# Fitting an antibody Fv to a cyanobacterial DUF5076 protein

A surface that mixes hydrophobic and charged side chains poses a double problem: a binder must cover the nonpolar groups while compensating any polar groups it separates from water. The site considered here, on a DUF5076 domain-containing protein from Cyanobacteriota, spreads such a mixture across helices and loops. All structures and binding outcomes below are computed, and none is measured.

Target sequence: MTSVDNERPDNLMPTLLEIRDSGQCRTLEFSCVVNTLKTTGHEDVAVWLENHQASYHEIVTQDFAQWLKDHFPDEPESIAQDAAAATGLDMPEDSFS

Starting Fv: VH: QVQLVQSGAEVKKPGASVKVSCKAFGYTFLTSFMHWVRQAPGQGLEWVGWIFPFTGRTNYAQKFQGRVTMTRDTSISTAYMELSRLRSDDTAVYYCARNSGEGNAADIWGQGTMVTVSS VL: DIQMTQSPSSVSASVGDRVTIACRASESISDRLNWYQQRPGKAPQLLIYAASSLQSGVPSRFSGSGSGTDFTLTINSLQPEDFATYYCQQSYSAPWTFGGGTKLEIK

Predicted complex (target, then binder):
């Protein structure tokens, strides 16, 4: 195992933002995200994500969600809702009342 | 309220360049892809490319590769398309259009900028 | 590139008619098919996205159907403001490609 295999790409979060905002994939659709990355010139990020598939859900629902709050504090919280829909997590309480 | 306002019509000679601007209002410019689409007189719609304002990354249709440059100025929520080495068959209305995100469609269009290339 | 073939290229119809417009993709595009309306001298406007989803503010007389390669736009009970040119467009892959358009004219 090399250190390169374990290092998170510096551009991971901007690249996930690009995929989300392209409208090509729901962000938690791992296969769609990886395939789109390969066809849009992000092969290095795609390979890294393939090697970290077990962590992908956490990368999106925690790390990327926090990154979005840090960079776009006025944006809607759609990542939590997408994550709940994709993984079967409960929606926010006022969505179920 | 959500709108795209483009720069005015241009008349150019063959071999010149043109730069069209598209100013965004009423939505988050940084996180919405901006497409450029052109329409020659009496013809259909032709995709030129997109820019992602947050990163500045671009994707151009092959026929424009090497002649088109898309940029943006995030401080004024404005996208630009520059087309160089103009030919008479570049005469068209040039539109900017916002990507809807998850719908993956052009949901808001600028009013169009007529670019006329004549000798 | 994915070619989009629209038919017919033009149609004459009367107010109140039902009109259908076909769009065919050269390969499967799943449901990644959008429909636009363009009135003379105006920018295109989105009508339908994801094959069948109606854009906000678009009248319910417009509907879309299809998946894969064959898609249809339907206008029920044609109104005077519906006389325009209609384009389909695939957003499945870059480059985005449009159909050749269907001009809807008043009879």
């Amino acid at each position: 195992m090399t250190s390169v295999d374990n290092e998170r790409p510096d551009n991971l979060m901007p690249t996930l933002l690009e995929i989300r905002d392209s409208g090509q994939c729901r962000t938690l659709e791992f296969s769609c995200v990886v395939n789109t990355l390969k066809t849009t010139g992000h092969e290095d990020v795609a390979v890294w994500l393939e090697n970290h598939q077990a962590s992908y859900h956490e990368i999106v629902t925690q790390d990327f969600a926090q990154w979005l709050k840090d960079h776009f504090p006025d944006e809607p919280e759609s990542i939590a809702q997408d994550a709940a829909a994709a993984t079967g997590l409960d929606m926010p309480e006022d969505s179920f009342s | 309220q959500v709108q795209l306002v483009q720069s005015g019509a241009e008349v150019k000679k063959p071999g010149a360049s043109v730069k069209v601007s598209c100013k965004a209002f009423g939505y988050t410019f940084l996180t919405s892809f901006m497409h450029w689409v052109r329409q020659a007189p009496g013809q259909g719609l032709e995709w030129v490319g997109w820019i992602f304002p947050f990163t500045g990354r671009t994707n151009y249709a092959q026929k424009f590769q090497g002649r088109v440059t898309m940029t943006r100025d995030t401080s004024i929520s404005t996208a630009y398309m520059e087309l160089s080495r103009l030919r008479s068959d570049d005469t068209a209305v040039y539109y900017c259009a916002r990507n809807s995100g998850e719908g993956n469609a052009a949901d808001i269009w600028g009013q169009g900028t007529m670019v006329t290339v004549s000798s | 590139d994915i070619q989009m073939t629209q038919s017919p290229s033009s149609v004459s119809a009367s107010v109140g008619d039902r009109v259908t417009i076909a769009c065919r993709a050269s390969e499967s595009i799943s449901d990644r098919l959008n429909w636009y309306q363009q009135r003379p001298g105006k920018a295109p406007q989105l009508l339908i996205y994801a094959a069948s989803s109606l854009q906000s503010g678009v009248p319910s007389r417009f509907s879309g159907s299809g998946s894969g390669t064959d898609f249809t736009l339907t206008i029920n009970s044609l109104q005077p403001e519906d006389f325009a040119t209609y384009y389909c467009q695939q957003s499945y892959s870059a480059p985005w490609t449009f159909g050749g358009g269907t001009k809807l004219e008043i009879k």

HC and LC mark the binder's heavy and light chains, and residues without either label belong to the target. Numbering is sequential along each chain. Every trial modifies the working design, meaning the best design so far.

## Trial 1: HC p.Glu102Asp

HC Glu102, in CDR-H3, has no persistent contact with the target. Aspartate keeps its charge on a shorter side chain. The replacement is predicted to be deleterious, and the variant cannot be placed reliably on the target. The starting contacts do not explain this result.

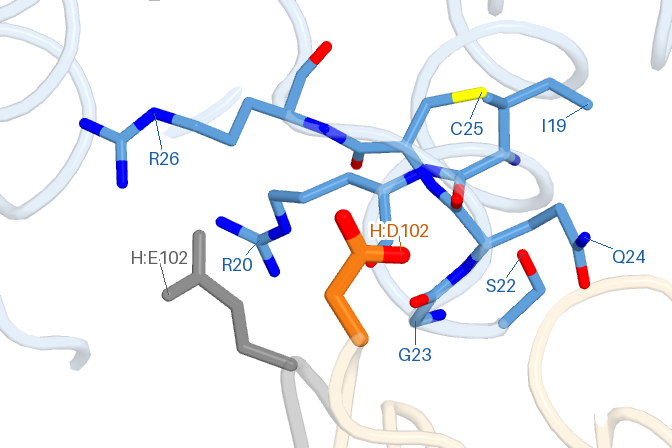
HC p.Glu102Asp overlaid on the earlier pose, with the old side chain gray, the new one orange, and target residues including Gly23 and Arg26 blue. Only one of the repeated predictions is pictured each time, with dashes for its possible hydrogen bonds; the text counts only contacts that most of the models share.

## Trial 2: HC p.Arg57Thr

Threonine replaces HC Arg57 of CDR-H2, which lies against Glu18 and His42, forms a salt bridge with Glu18, and hydrogen-bonds to His42 and the Thr40 backbone. Predicted binding is reduced. No dependable binding geometry emerges, but a short, uncharged side chain is unlikely to sustain this network.

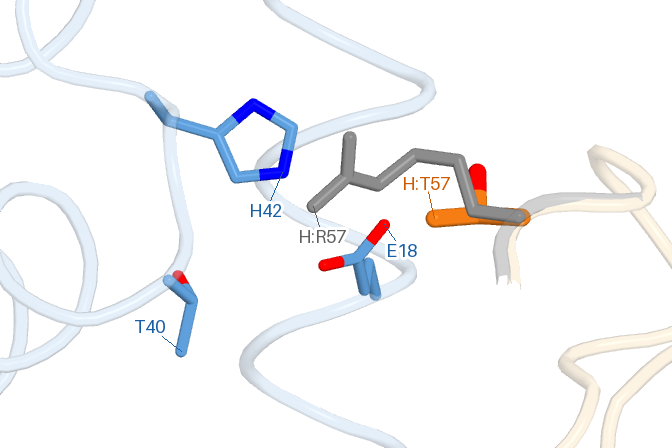
HC p.Arg57Thr overlaid on the earlier pose, with target Glu18, Thr40 and His42.

## Trial 3: LC p.Asp31Asn

LC Asp31, in CDR-L1, makes no lasting target contact, and asparagine removes its charge with little change in shape. The predicted effect is deleterious, with the arrangement of the complex left uncertain. No direct interaction accounts for the loss.

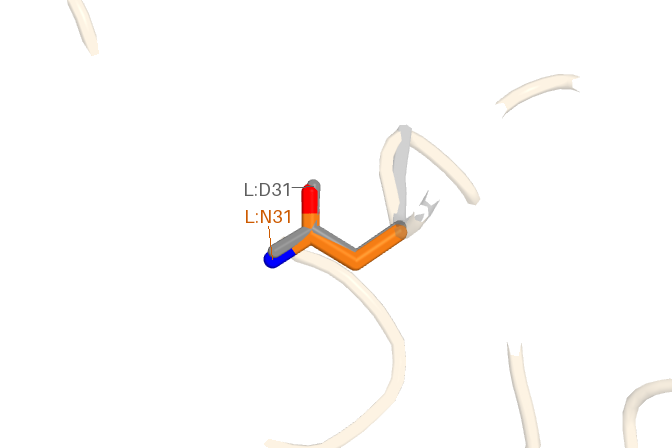
LC p.Asp31Asn overlaid on the earlier pose, with no target residue near enough to draw.

## Trial 4: HC p.Phe33Tyr

This replacement adds a hydroxyl to HC Phe33, a CDR-H1 ring resting on the helical residues Glu18, Asp21 and Ser22. Predicted binding is reduced, and the new contacts are unresolved. The hydroxyl may crowd the helix or become buried without a suitable partner.

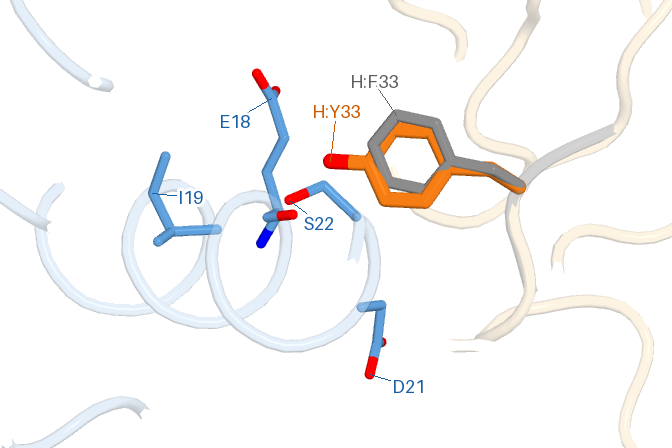
HC p.Phe33Tyr overlaid on the earlier pose, with target Glu18, Ile19, Asp21 and Ser22.

## Trial 5: HC p.Thr55Met

HC Thr55 of CDR-H2 only grazes Pro14 and Glu18. Methionine is longer, more flexible and less polar. The change is predicted to be deleterious and yields no trustworthy model of the complex. Such light contacts explain little, although added bulk beside Glu18 could be hard to accommodate.

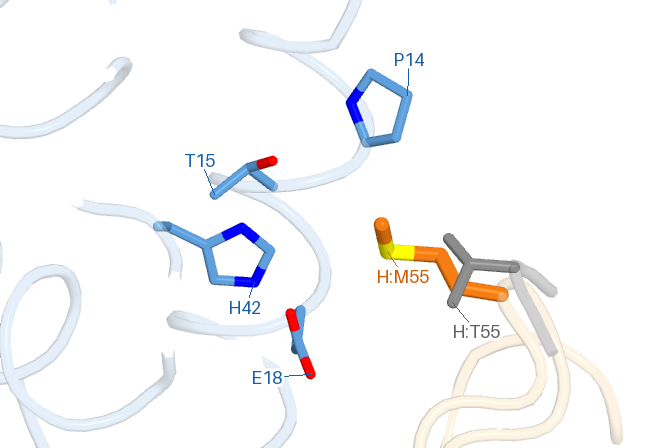
HC p.Thr55Met with target Pro14, Thr15, Glu18 and His42.

## Trial 6: HC p.Trp50Tyr

Tyrosine offers a smaller aromatic group in place of HC Trp50, which brushes Glu18 from CDR-H2. Predicted binding is reduced, and the variant's placement is doubtful. Since the indole makes so little direct contact, it may serve mainly to support neighbouring binder side chains.

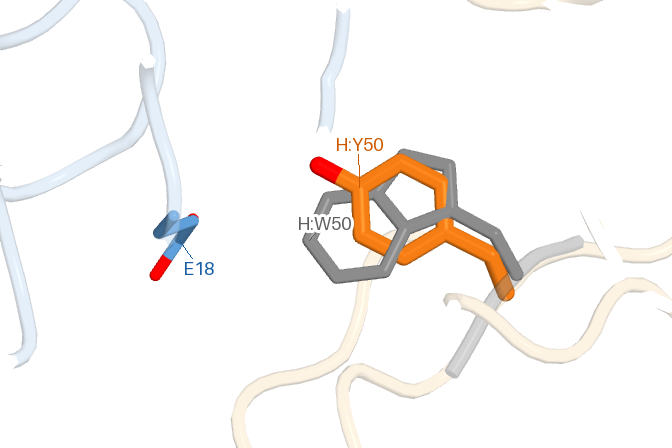
HC p.Trp50Tyr with target Glu18.

## Trial 7: HC p.Glu102Arg

Arginine reverses the charge of HC Glu102, which lacks a regular target partner in the working design. This replacement is predicted to be deleterious, and no new contacts can be assigned. Because aspartate also fares worse, both the length and the charge of glutamate may matter.

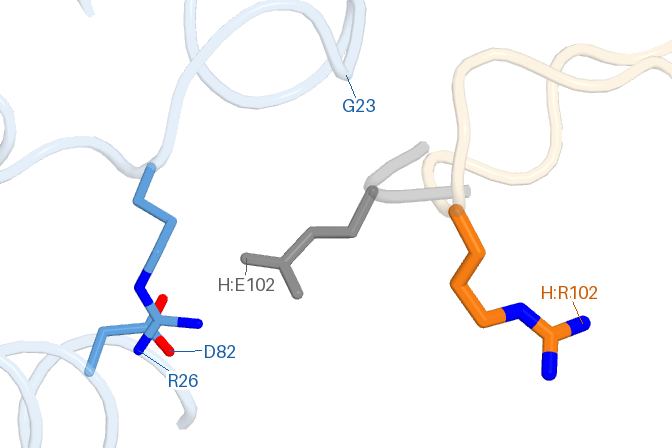
HC p.Glu102Arg overlaid on the earlier pose, with target Gly23, Arg26 and Asp82.

## Trial 8: LC p.Arg32Gln

LC Arg32, in CDR-L1, hydrogen-bonds to the backbone of the loop residues Gly23 and Gln24. Glutamine is also a hydrogen-bond donor, but shorter and uncharged. Predicted binding is reduced, with no well-defined complex. The amide probably cannot reach the backbone carbonyls as effectively as the guanidinium group.

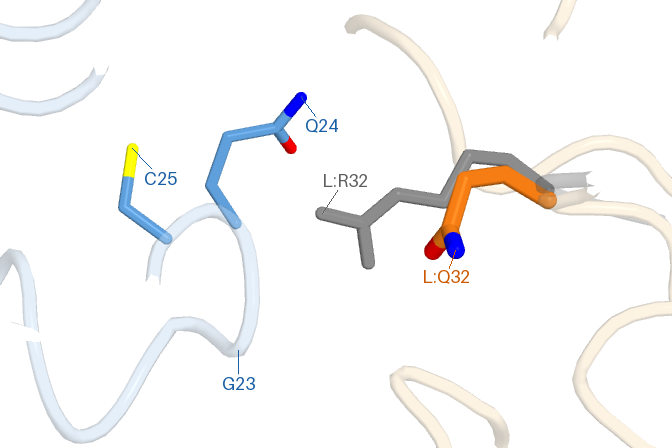
LC p.Arg32Gln overlaid on the earlier pose, with target Gly23, Gln24 and Cys25.

## Trial 9: HC p.Arg57Asn

Asparagine puts a small amide where HC Arg57 engages Glu18, Thr40 and His42. The replacement is predicted to be deleterious, and its contacts remain uncertain. As with threonine, the ability to form hydrogen bonds seems insufficient without arginine's reach and positive charge.

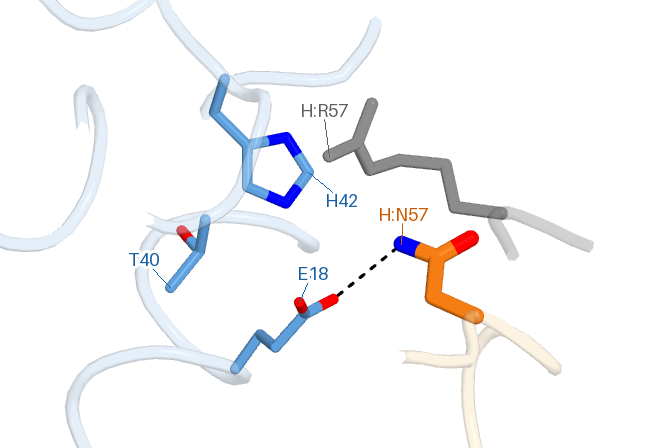
HC p.Arg57Asn with target Glu18, Thr40 and His42.

## Trial 10: HC p.Arg57Ala

Alanine substitutes a methyl group for the HC Arg57 side chain that links Glu18, Thr40 and His42. Predicted binding is again reduced, without a reliable bound orientation. The shared result for threonine, asparagine and alanine suggests that the cost lies in losing arginine's interactions.

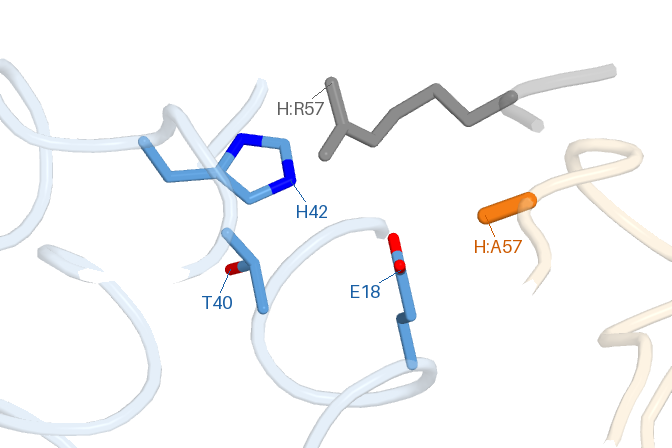
HC p.Arg57Ala with target Glu18, Thr40 and His42.

## Trial 11: HC p.Phe54Val

HC Phe54 of CDR-H2 covers a hydrophobic patch formed by Pro14, Leu17, Trp67 and Phe72. Valine is likewise nonpolar, but compact and branched. The predicted effect is deleterious. Although the resulting interface is ill defined, valine is probably too small to span the patch.

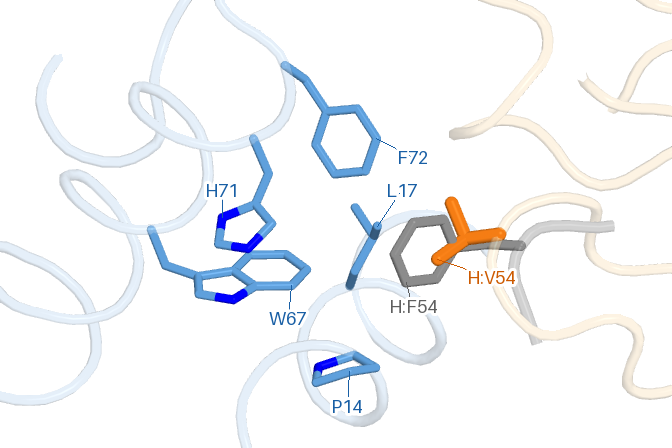
HC p.Phe54Val with target Pro14, Leu17, Trp67, His71 and Phe72.

## Trial 12: HC p.Gly101Asn

Asparagine introduces a side chain at HC Gly101, where CDR-H3 makes glancing contact with Asp21 and Gly23. Predicted binding is reduced, and no convincing complex results. Space may be tight here, or the loop may need backbone angles that glycine adopts more easily.

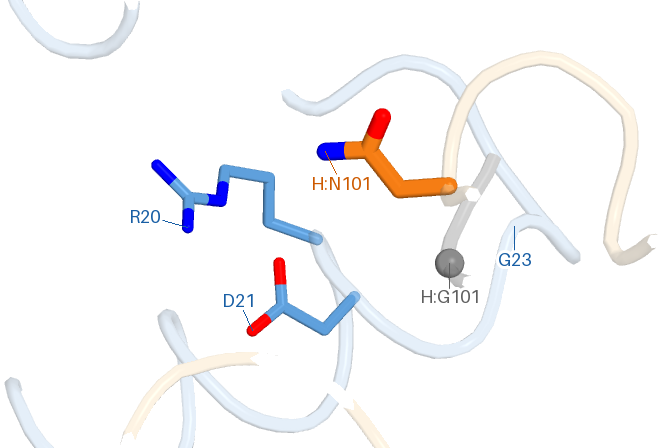
HC p.Gly101Asn with target Arg20, Asp21 and Gly23.

## Trial 13: HC p.Thr31Tyr

HC Thr31, in CDR-H1, sits against Leu17 and Phe72. Tyrosine brings a large aromatic ring to these nonpolar neighbours. The replacement is predicted to be deleterious, leaving the binding mode unsettled. A broad, rigid ring may be the wrong shape for the available space.

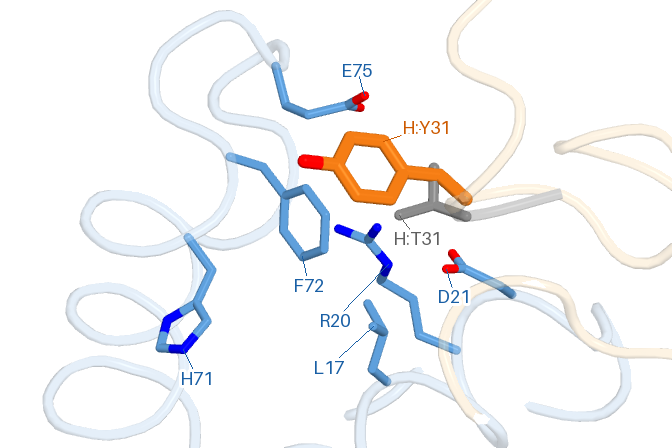
HC p.Thr31Tyr overlaid on the earlier pose, with target residues including Leu17, Asp21 and Phe72.

## Trial 14: HC p.Leu30Thr

The smaller, more polar threonine replaces HC Leu30, which touches Phe72 from CDR-H1. Predicted binding is greatly reduced, and the variant has no secure placement. Poorer hydrophobic contact with Phe72 is a plausible contributor, though it may not explain so large an effect by itself.

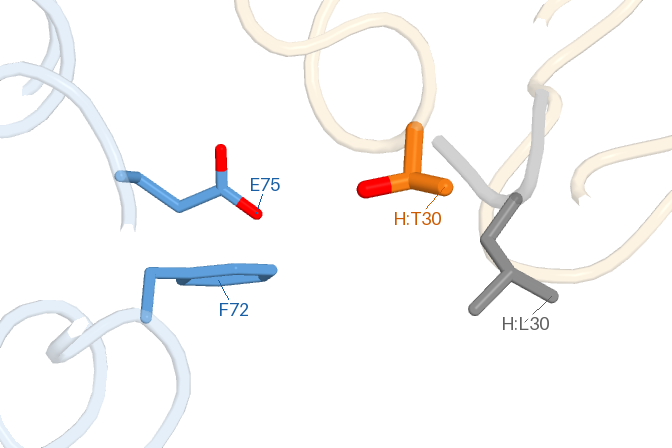
HC p.Leu30Thr with target Phe72 and Glu75.

## Trial 15: HC p.Glu102His

Histidine puts a mostly uncharged ring in place of HC Glu102, which has no consistent target contact. The change is predicted to be deleterious, with the interface unresolved. Glutamate is thus preferred over aspartate, arginine and histidine, for reasons the working design's contacts do not reveal.

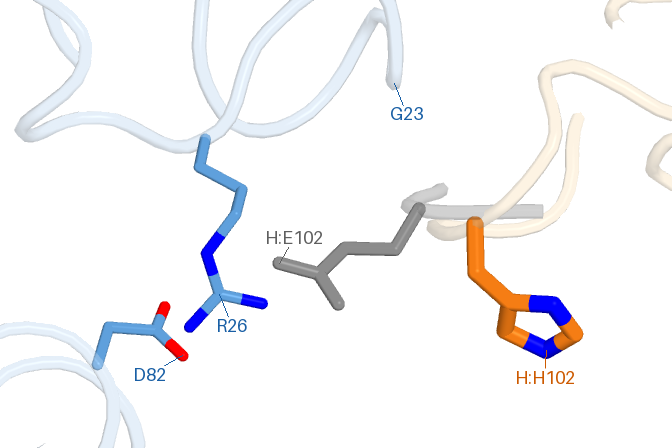
HC p.Glu102His overlaid on the earlier pose, with target Gly23, Arg26 and Asp82.

## Trial 16: HC p.Thr31Arg

The working design is still the starting Fv, in which HC Thr31 contacts Leu17 and Phe72. Arginine supplies a long, flexible, positively charged side chain. Predicted binding is greatly improved, and the variant becomes the working design.

The Fv shifts on the target. HC Arg31 retains contact with Leu17 and Phe72, lies against Asp21 and forms a salt bridge with it. Unlike tyrosine, arginine can plausibly bend along the nonpolar surface and deliver a charge to the carboxylate. That gain appears to outweigh any repulsion from nearby Arg20.

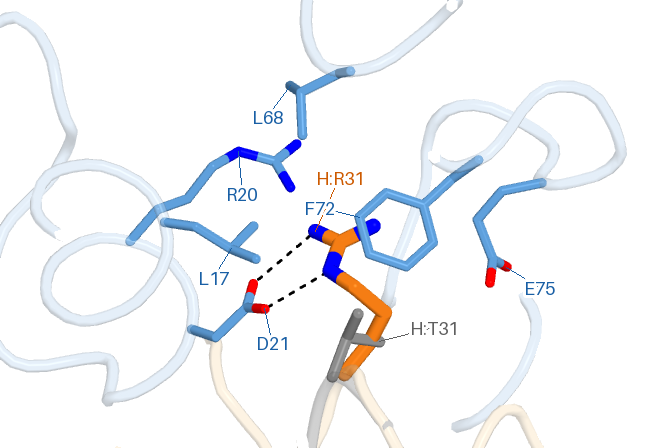
HC p.Thr31Arg with the old binder overlaid on the new pose, showing target residues including Leu17, Arg20, Asp21 and Phe72.

## Trial 17: HC p.Phe52Tyr

In the working design carrying HC Arg31, the CDR-H2 residue HC Phe52 rests against Leu17, Glu18 and Asp21. Tyrosine adds a hydroxyl to its ring. The replacement is predicted to be beneficial and is carried forward.

The Fv shifts again. HC Tyr52 leaves Leu17, stays against Glu18 and Asp21, and hydrogen-bonds to Asp21. Elsewhere, HC Arg31 gains a salt bridge with Glu75, HC Thr28 loses its hydrogen bond and packing with Glu75, and HC Leu30 parts from Phe72. The new hydrogen bond probably helps, although the wider rearrangement may share the credit. The same chemical change is deleterious in the predictions at HC Phe33, suggesting that a hydroxyl's value depends on where it points.

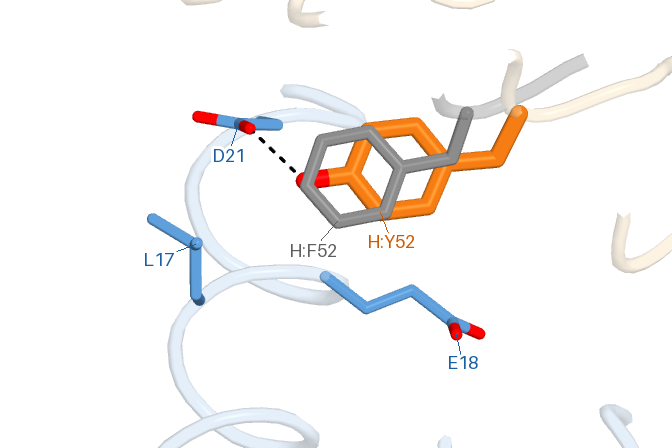
HC p.Phe52Tyr with target Leu17, Glu18 and Asp21.

## The resulting design and the target's preferences

The best design overall is HC p.Thr31Arg + p.Phe52Tyr, whose predicted binding is greatly improved over the starting Fv and whose interface is modelled with confidence.

Final Fv: VH: QVQLVQSGAEVKKPGASVKVSCKAFGYTFLRSFMHWVRQAPGQGLEWVGWIYPFTGRTNYAQKFQGRVTMTRDTSISTAYMELSRLRSDDTAVYYCARNSGEGNAADIWGQGTMVTVSS VL: DIQMTQSPSSVSASVGDRVTIACRASESISDRLNWYQQRPGKAPQLLIYAASSLQSGVPSRFSGSGSGTDFTLTINSLQPEDFATYYCQQSYSAPWTFGGGTKLEIK

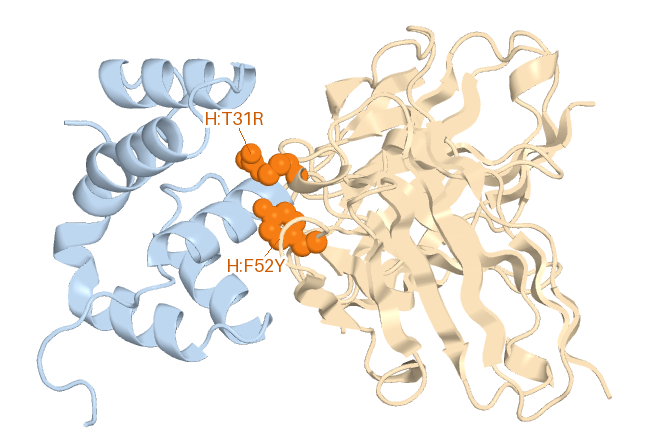
The whole final complex, with the target pale blue, the binder pale orange, and the side chains of HC p.Thr31Arg + p.Phe52Tyr as orange spheres.

The predictions favor long, positively charged side chains facing the target's acidic groups. HC Arg31 pairs with Asp21 and Glu75, while HC Arg57 pairs with Glu18 and hydrogen-bonds to His42 and the Thr40 backbone. In the final model, LC Arg32 pairs with Glu29 and bonds to the Gln24 backbone. With the charges the other way round, HC Glu102 forms a salt bridge with Arg26, a contact absent from the starting model that may explain the preference for glutamate.

Aromatic rings supply much of the modelled packing: HC Phe33 on Glu18, Asp21 and Ser22, HC Tyr52 with its hydroxyl on Asp21, and HC Phe54 on Leu17 and Phe72. At the adjoining target loop, HC Asn104 and the backbone of LC Tyr92 hydrogen-bond to Gln24.

The predictions disfavor shorter, uncharged substitutes for HC Arg57 or LC Arg32, valine for HC Phe54, tyrosine at HC positions 31 or 33 and, in the starting Fv, especially threonine for HC Leu30. They also favor leaving HC Trp50, HC Thr55, HC Gly101 and LC Asp31 alone, despite their scant direct contact. The preferred binder keeps its aromatic packing and presents well-placed charged and hydrogen-bonding partners to the acidic helix, particularly at Asp21.